Biochemist: Which surface does this nanobody cover on its target, a HigA family antidote protein from Undibacterium?

The target sequence: MKNKPIERDPNRKPTHPGEILKENVLPELRISQAALAKKLNVSRYTISKILQAKASLNAEISVALEAHVGSTAEQWMRMQIAHDLWVARRSAKLY

The starting nanobody: QVQLQESGGGLVQAGGSLRLSCTTSGLTRGINIISWFRQAPGEEREFVGAIYIYYPETDYADSVKGRFTISRDNAKNTFYLQMNSLKTEDTAVYYCAANTLLLRGGVGEPDYWGQGTQVTVSS

Here is the predicted structure of the unmutated complex.
Amino acid sequence: MKNKPIERDPNRKPTHPGEILKENVLPELRISQAALAKKLNVSRYTISKILQAKASLNAEISVALEAHVGSTAEQWMRMQIAHDLWVARRSAKLY
Amino acid sequence: QVQLQESGGGLVQAGGSLRLSCTTSGLTRGINIISWFRQAPGEEREFVGAIYIYYPETDYADSVKGRFTISRDNAKNTFYLQMNSLKTEDTAVYYCAANTLLLRGGVGEPDYWGQGTQVTVSS
Repeated sequence: MKNKPIERDPNRKPTHPGEILKENVLPELRISQAALAKKLNVSRYTISKILQAKASLNAEISVALEAHVGSTAEQWMRMQIAHDLWVARRSAKLY
Repeated sequence: QVQLQESGGGLVQAGGSLRLSCTTSGLTRGINIISWFRQAPGEEREFVGAIYIYYPETDYADSVKGRFTISRDNAKNTFYLQMNSLKTEDTAVYYCAANTLLLRGGVGEPDYWGQGTQVTVSS
């Protein structure tokens, strides 16, 4: 009996959740990056880095997204983890 | 305001195959999960499978693994449930469902539902 396979396409780059926030969420909420930072109680620097895909969500920010934006903290974290692992695997050439 | 429309249901003999379609419309940019559920007469609605929009993963209920496959038409807002090796116990109304990043739907609690399409598997 085979184990459940991990269904991973190494050529389909997962979207960084910061890009989703910038391109899909902020426009629908009609708020600025600064307003998002205030809503989530994090620095504007931190939010700016995440929206540029230069920093990762952590669990605390993901819980804040669940509370103040939507979805679940788990889904925010899964999106971030999928992106980070894809990048790490390609850098290490381990597909 | 997301609309989901299922199609492709019908009568099929056991061992046969059927492909269901789910067309999404409206404010679809925030959709992060498309899932399929089914409900047999007198039973609770049960999870069948899900495809995650922002990362390349799919999940399936144990009862359908290896027989059912979820896929997406990237050129259109259409998702498919390919059902192979159908059994009489697969007889149910099948629902397409969606979660969005802007609503508080939990895992397994979709934000939007389609109207359903009947699948009947005869012996």

Structural biologist: A mostly helical patch, with hydrophobic I20, V25, L29, W76 and M79 beside polar N24, E28 and Q75 and a loop carrying S71. Numbering is sequential along each chain, and substitutions are always in the nanobody. The structures, and every verdict on binding, come from computation rather than measurement.

Biochemist: What does T28I/N32S do in CDR1?

Structural biologist: Computed binding goes down. The binder's N32 hydrogen-bonds to target S71, which a shorter serine might miss, while T28 has no stable partner. The mutant cannot be placed reliably, so the cause is uncertain.

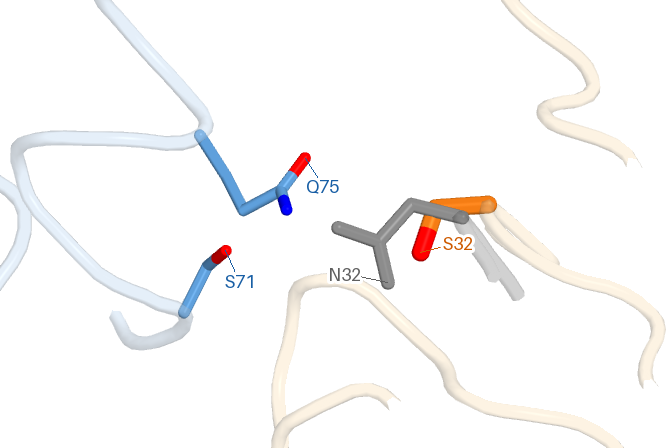
N32S near target S71 and Q75, with the old side chain gray, the new orange and the target blue. The close-ups each come from a single predicted structure, whose polar contacts are dashed; only those that persist from model to model count as bonds in the text.

Biochemist: And L102E/V107D in CDR3?

Structural biologist: A large predicted loss, with no dependable pose. The binder's L102 lies against target V25, E28 and L29, where a carboxylate would probably face both nonpolar neighbours and a like charge. V107 has no regular contact.

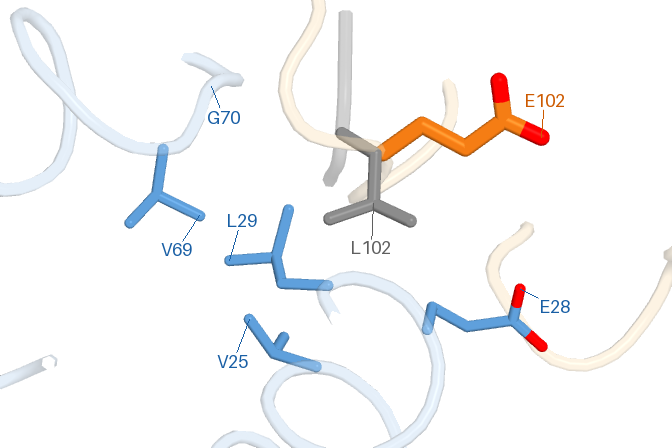
L102E overlaid on the parent pose, near target V25, E28 and L29.

Biochemist: What about I53Q/D59Q in CDR2?

Structural biologist: Computed binding falls, and the placement is uncertain. The binder's I53 bonds to target R12 through its backbone, which glutamine shares, and D59 has no lasting contact, so the contacts offer no explanation.

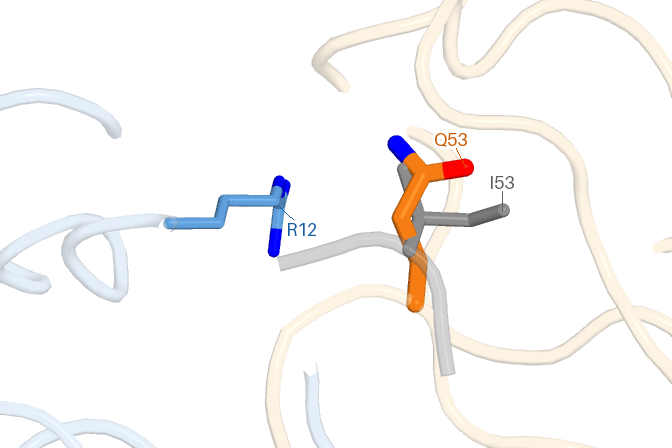
I53Q beside target R12.

Biochemist: How does I33L/V107L fare?

Structural biologist: Predicted binding is essentially unchanged. Binder position 33 lets go of target Q75, while L107 grazes it. Some hydrogen bonds to target S71 disappear as others form with D9 and R12, perhaps an even trade. The starting design remains the parent sequence.

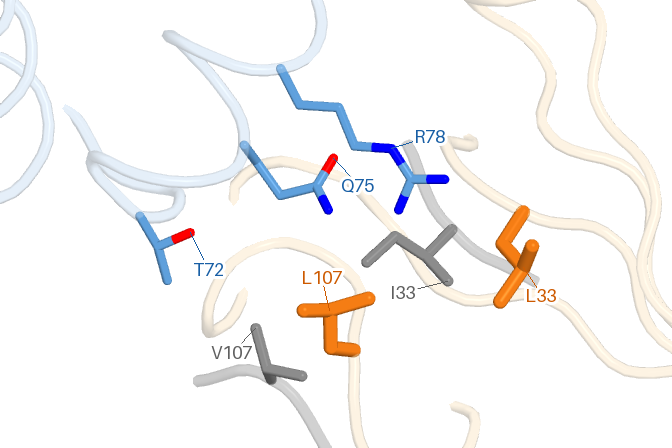
I33L/V107L near target T72, Q75 and R78.

Biochemist: What happens with G30L/N32S?

Structural biologist: Computed binding goes up sharply. Where glycine had no steady contact, the binder's L30 rests against target N24 and E28. S32 gives up the bond to target S71 and only brushes Q75. Added nonpolar contact plausibly outweighs this and the hydrogen bonds lost from CDR2, though neither substitution is tested alone. This becomes the parent sequence.

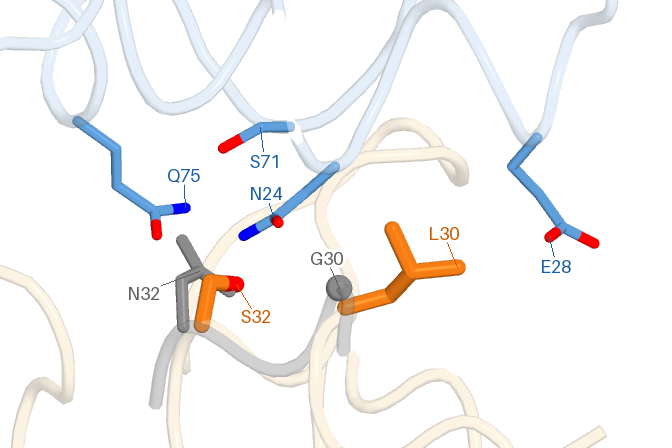
G30L/N32S with target N24, E28, S71 and Q75.

Biochemist: From there, L30V/R104F?

Structural biologist: The predicted loss is large, and the nanobody shifts position. Its shorter V30 hardly reaches target N24. In CDR3, phenylalanine cannot replace the hydrogen bonds from R104 to the backbone of target E66 and A67, and merely skims L29. Either change could be responsible.

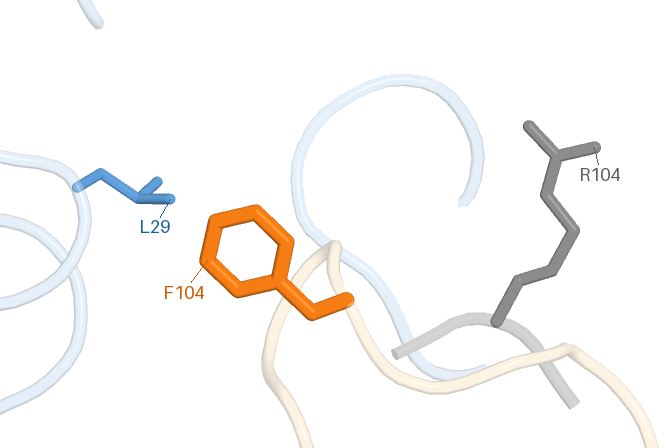
R104F near target L29, with the old binder overlaid on the new pose.

Biochemist: And L27K/Y55L?

Structural biologist: Computed binding drops. The binder's K27 adds a salt bridge to target E28, which leucine already touched, and L55 keeps tyrosine's contacts with target R78 and M79. But binder L30 leaves target N24 and I33 leaves Q75, so the new charge pair apparently fails to compensate.

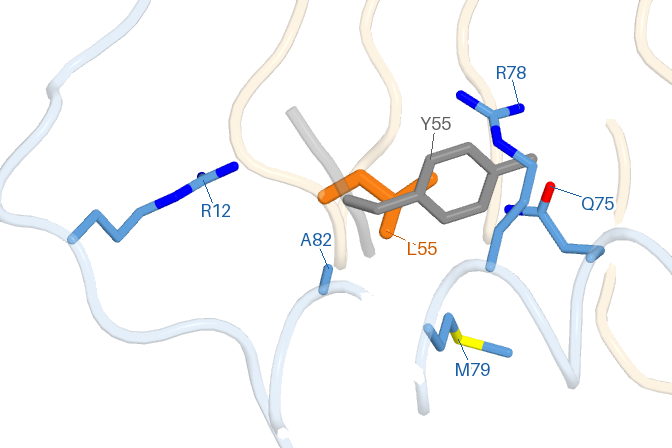
Y55L near target Q75, R78 and M79.

Biochemist: What does Y55D/L101N give?

Structural biologist: A steep predicted loss, without a trustworthy pose. Binder Y55 covers target R78 and M79, and L101 in CDR3 meets V25 and W76. Small polar replacements probably cover these surfaces poorly and are costly to strip of water.

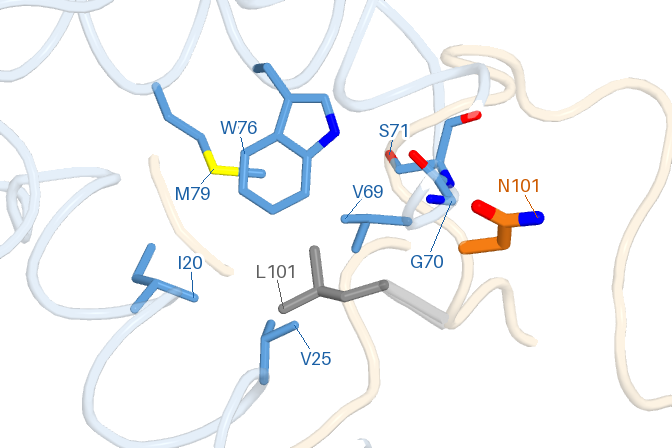
L101N overlaid on the parent pose, near target V25 and W76.

Biochemist: How about L101F/G106Y?

Structural biologist: This is a predicted gain. Leucine touched target V25 and W76; the binder's F101 nestles among I20, W76 and M79 and makes a backbone hydrogen bond with S71. Y106 leans on target T72, which glycine only grazed. Binder R29 also pairs with target E19, and G105 bonds to Q75. The rings may fill the site better, though their shares are unresolved. Both pass into the new parent sequence.

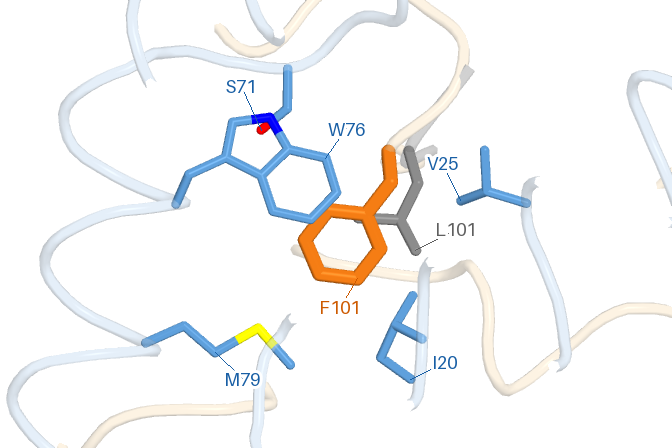
L101F among target I20, W76 and M79.

Biochemist: What of L30R/F101L?

Structural biologist: Computed binding goes down heavily, and no pose is convincing. Binder position 101 loses its ring, while a charge replaces L30 against target N24 and V25. Leucine served at 101 earlier, so I suspect the arginine, without proof.

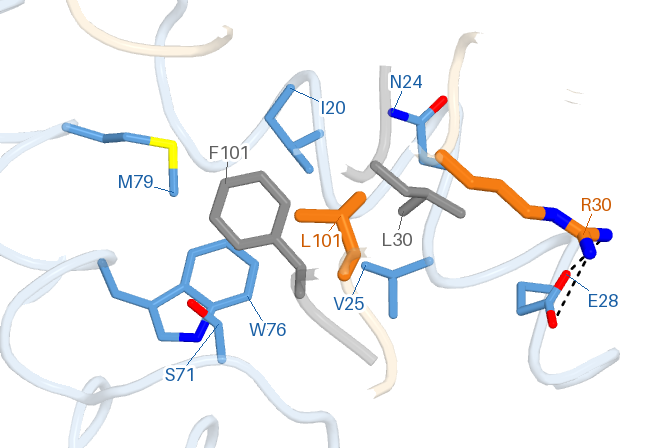
L30R/F101L near target I20, N24, V25 and W76.

Biochemist: And P56Q/L102Y?

Structural biologist: The predicted loss is severe, with the placement unresolved. Binder P56 rests on target R8 and may stiffen CDR2. Tyrosine could also be too bulky for leucine's place against target V25, E28 and L29.

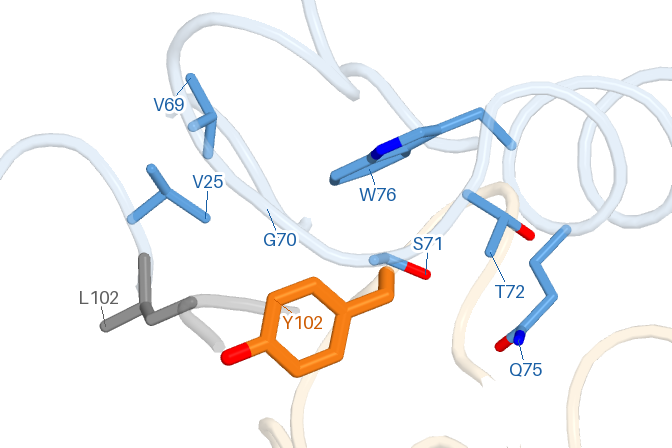
L102Y overlaid on the parent pose, near target V25, V69 and W76.

Biochemist: What follows from L103F/G105L?

Structural biologist: Computed binding falls a long way. Binder position 103 loses its backbone bond to target S71, with the ring just brushing V69 and G70, and position 105 loses its bond to Q75. Bulkier side chains may push the CDR3 backbone out of register.

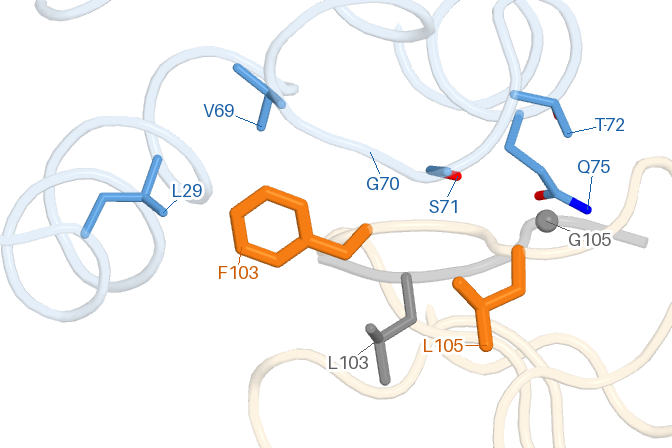
L103F/G105L near target V69, G70, S71 and Q75.

Biochemist: And F101N/L103Q?

Structural biologist: It brings a large predicted loss and no reliable pose. Both binder positions bond to the backbone of target S71. Amide residues could still do that, but asparagine is probably a poor substitute for the ring among target I20, W76 and M79.

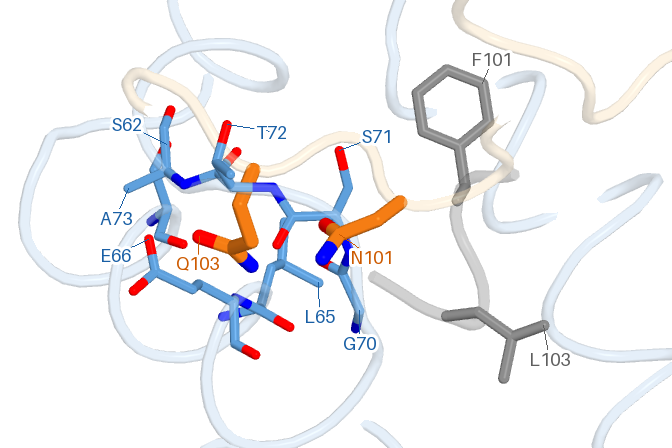
F101N/L103Q overlaid on the parent pose, near target G70, S71 and T72.

Biochemist: How does Y55L/T58S compare?

Structural biologist: Computed binding goes down. Binder position 55 keeps target R78 but trades Q75 for M79, while S58, like threonine, only grazes I6. The binder's links from R29 to target E19 and G105 to Q75 vanish, which may account for the decline.

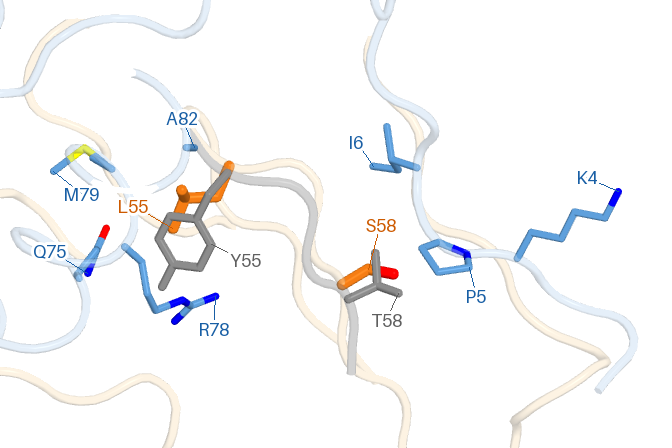
Y55L/T58S near target I6, Q75, R78 and M79.

Biochemist: What about Y55N/R104K?

Structural biologist: The result is a predicted loss. The binder's N55 touches target A82 instead of Q75 and R78, and I33 and G105 also release Q75. Lysine skims target S71 just as arginine does, so the missing tyrosine seems the likelier cause.

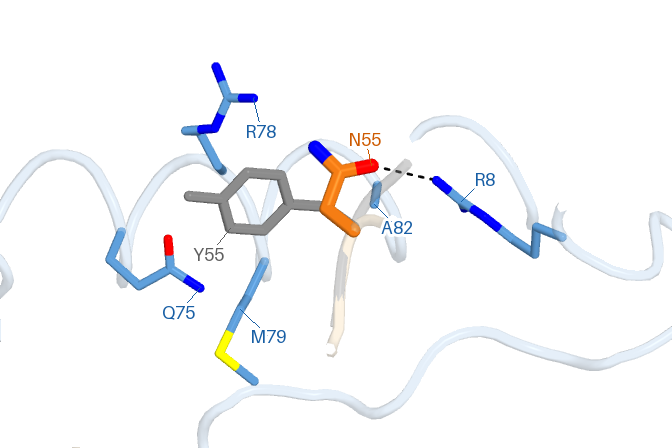
Y55N near target Q75, R78 and A82.

Biochemist: And Y55F/T58L?

Structural biologist: Computed binding drops sharply. The binder's F55 holds target R78 but not Q75, and L58 loses threonine's faint touch on I6. Tyrosine's hydroxyl may matter, but leucine and asparagine lack it too and their mutants fall less, so T58L may contribute.

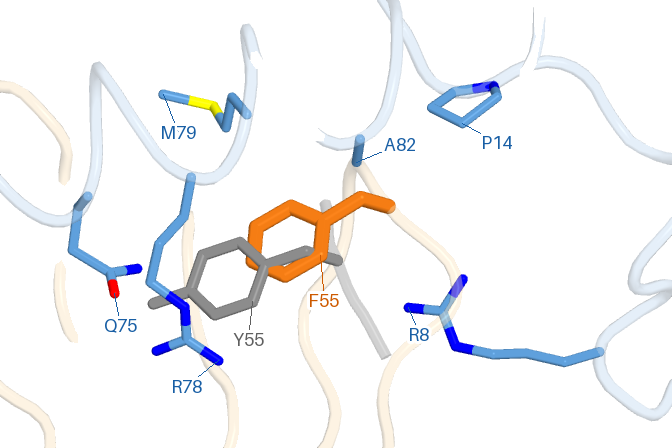
Y55F near target Q75 and R78.

Biochemist: What does I53R/L102F do?

Structural biologist: There is a major predicted loss, and the complex cannot be modelled with confidence. Binder I53 has no stable contact in this parent sequence. A ring at 102 may crowd target V25 and L29, as suspected for tyrosine, though the arginine could also be disruptive.

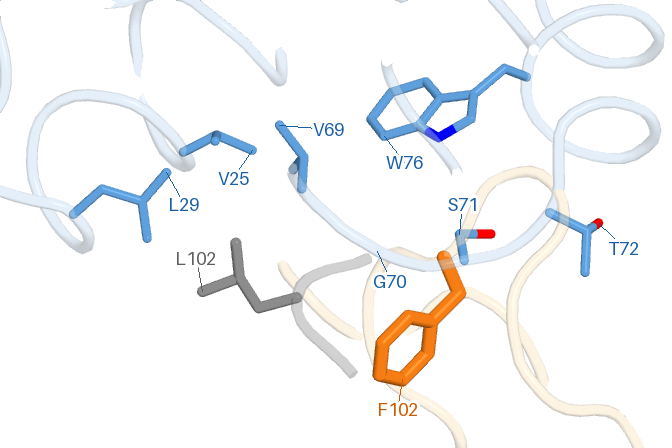
L102F overlaid on the parent pose, near target V25 and L29.

Biochemist: And L30V/Y54F?

Structural biologist: Computed binding goes far down. The binder's V30 touches target E28 instead of N24 and V25, and L102 also leaves V25. In CDR2, F54 keeps target T15 and I20 but loses M79, despite gaining a backbone bond to T15. The hydrophobic patch seems less well covered.

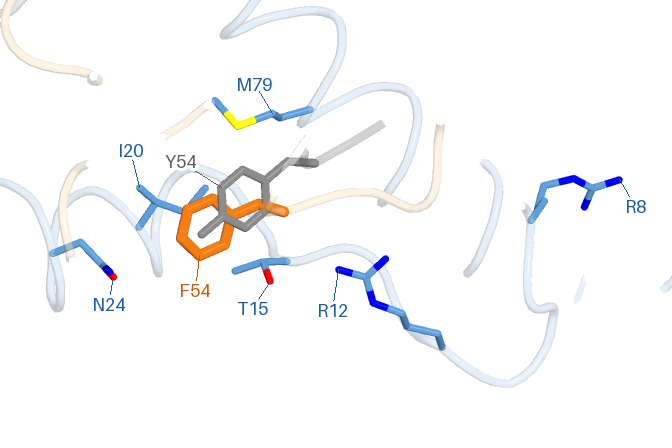
Y54F near target T15, I20 and M79.

Biochemist: What about S32D/Y52N?

Structural biologist: The predicted loss is large. Both new binder residues hydrogen-bond to target Q75, which serine brushed and tyrosine lay against. However, binder G105 loses its own bond to Q75, and E57 its salt bridge with target R78. The new bonds apparently cannot repay those losses.

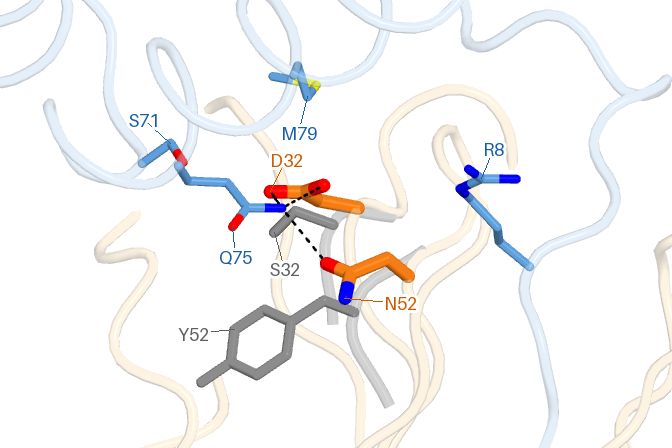
S32D/Y52N near target S71 and Q75.

Biochemist: Which design comes out best?

Structural biologist: G30L/N32S/L101F/G106Y, with a confidently modelled interface and a large predicted gain over the start.

Its sequence: QVQLQESGGGLVQAGGSLRLSCTTSGLTRLISIISWFRQAPGEEREFVGAIYIYYPETDYADSVKGRFTISRDNAKNTFYLQMNSLKTEDTAVYYCAANTFLLRGYVGEPDYWGQGTQVTVSS

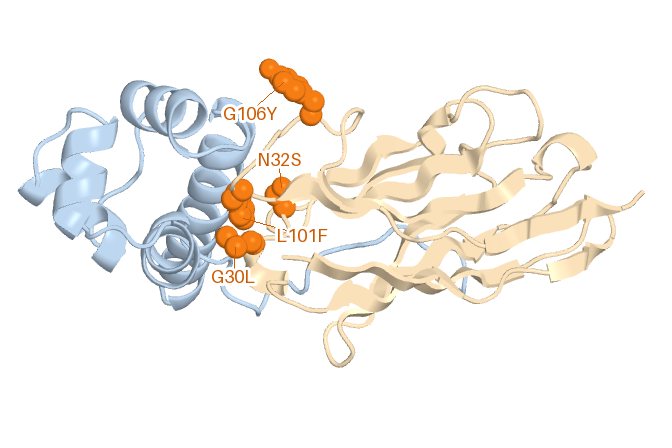
The final complex, with the target pale blue, the binder pale orange and the substituted side chains as orange spheres.

Biochemist: So what does this target want from a binder?

Structural biologist: The predictions favor hydrophobic cover of its helices, although paired substitutions leave individual contributions uncertain. That means aromatic F101 against target I20, W76 and M79, and leucines at binder 30 and 102 around target V25. Binder tyrosines extend the cover: Y52 on target Q75, Y54 on T15, I20 and M79, Y55 on Q75 and R78, and Y106 on T72.

They also favor a CDR3 backbone that bonds to target S71 from positions 101 and 103 and to Q75 from G105, plus salt bridges from binder R29 to target E19 and E57 to R78.

They argue against valine or arginine at binder 30, asparagine at 101, charge or rings at 102, added bulk at 103 and 105, and replacing Y55. A new hydrogen bond or salt bridge is not predicted to be enough when existing contacts are given up for it.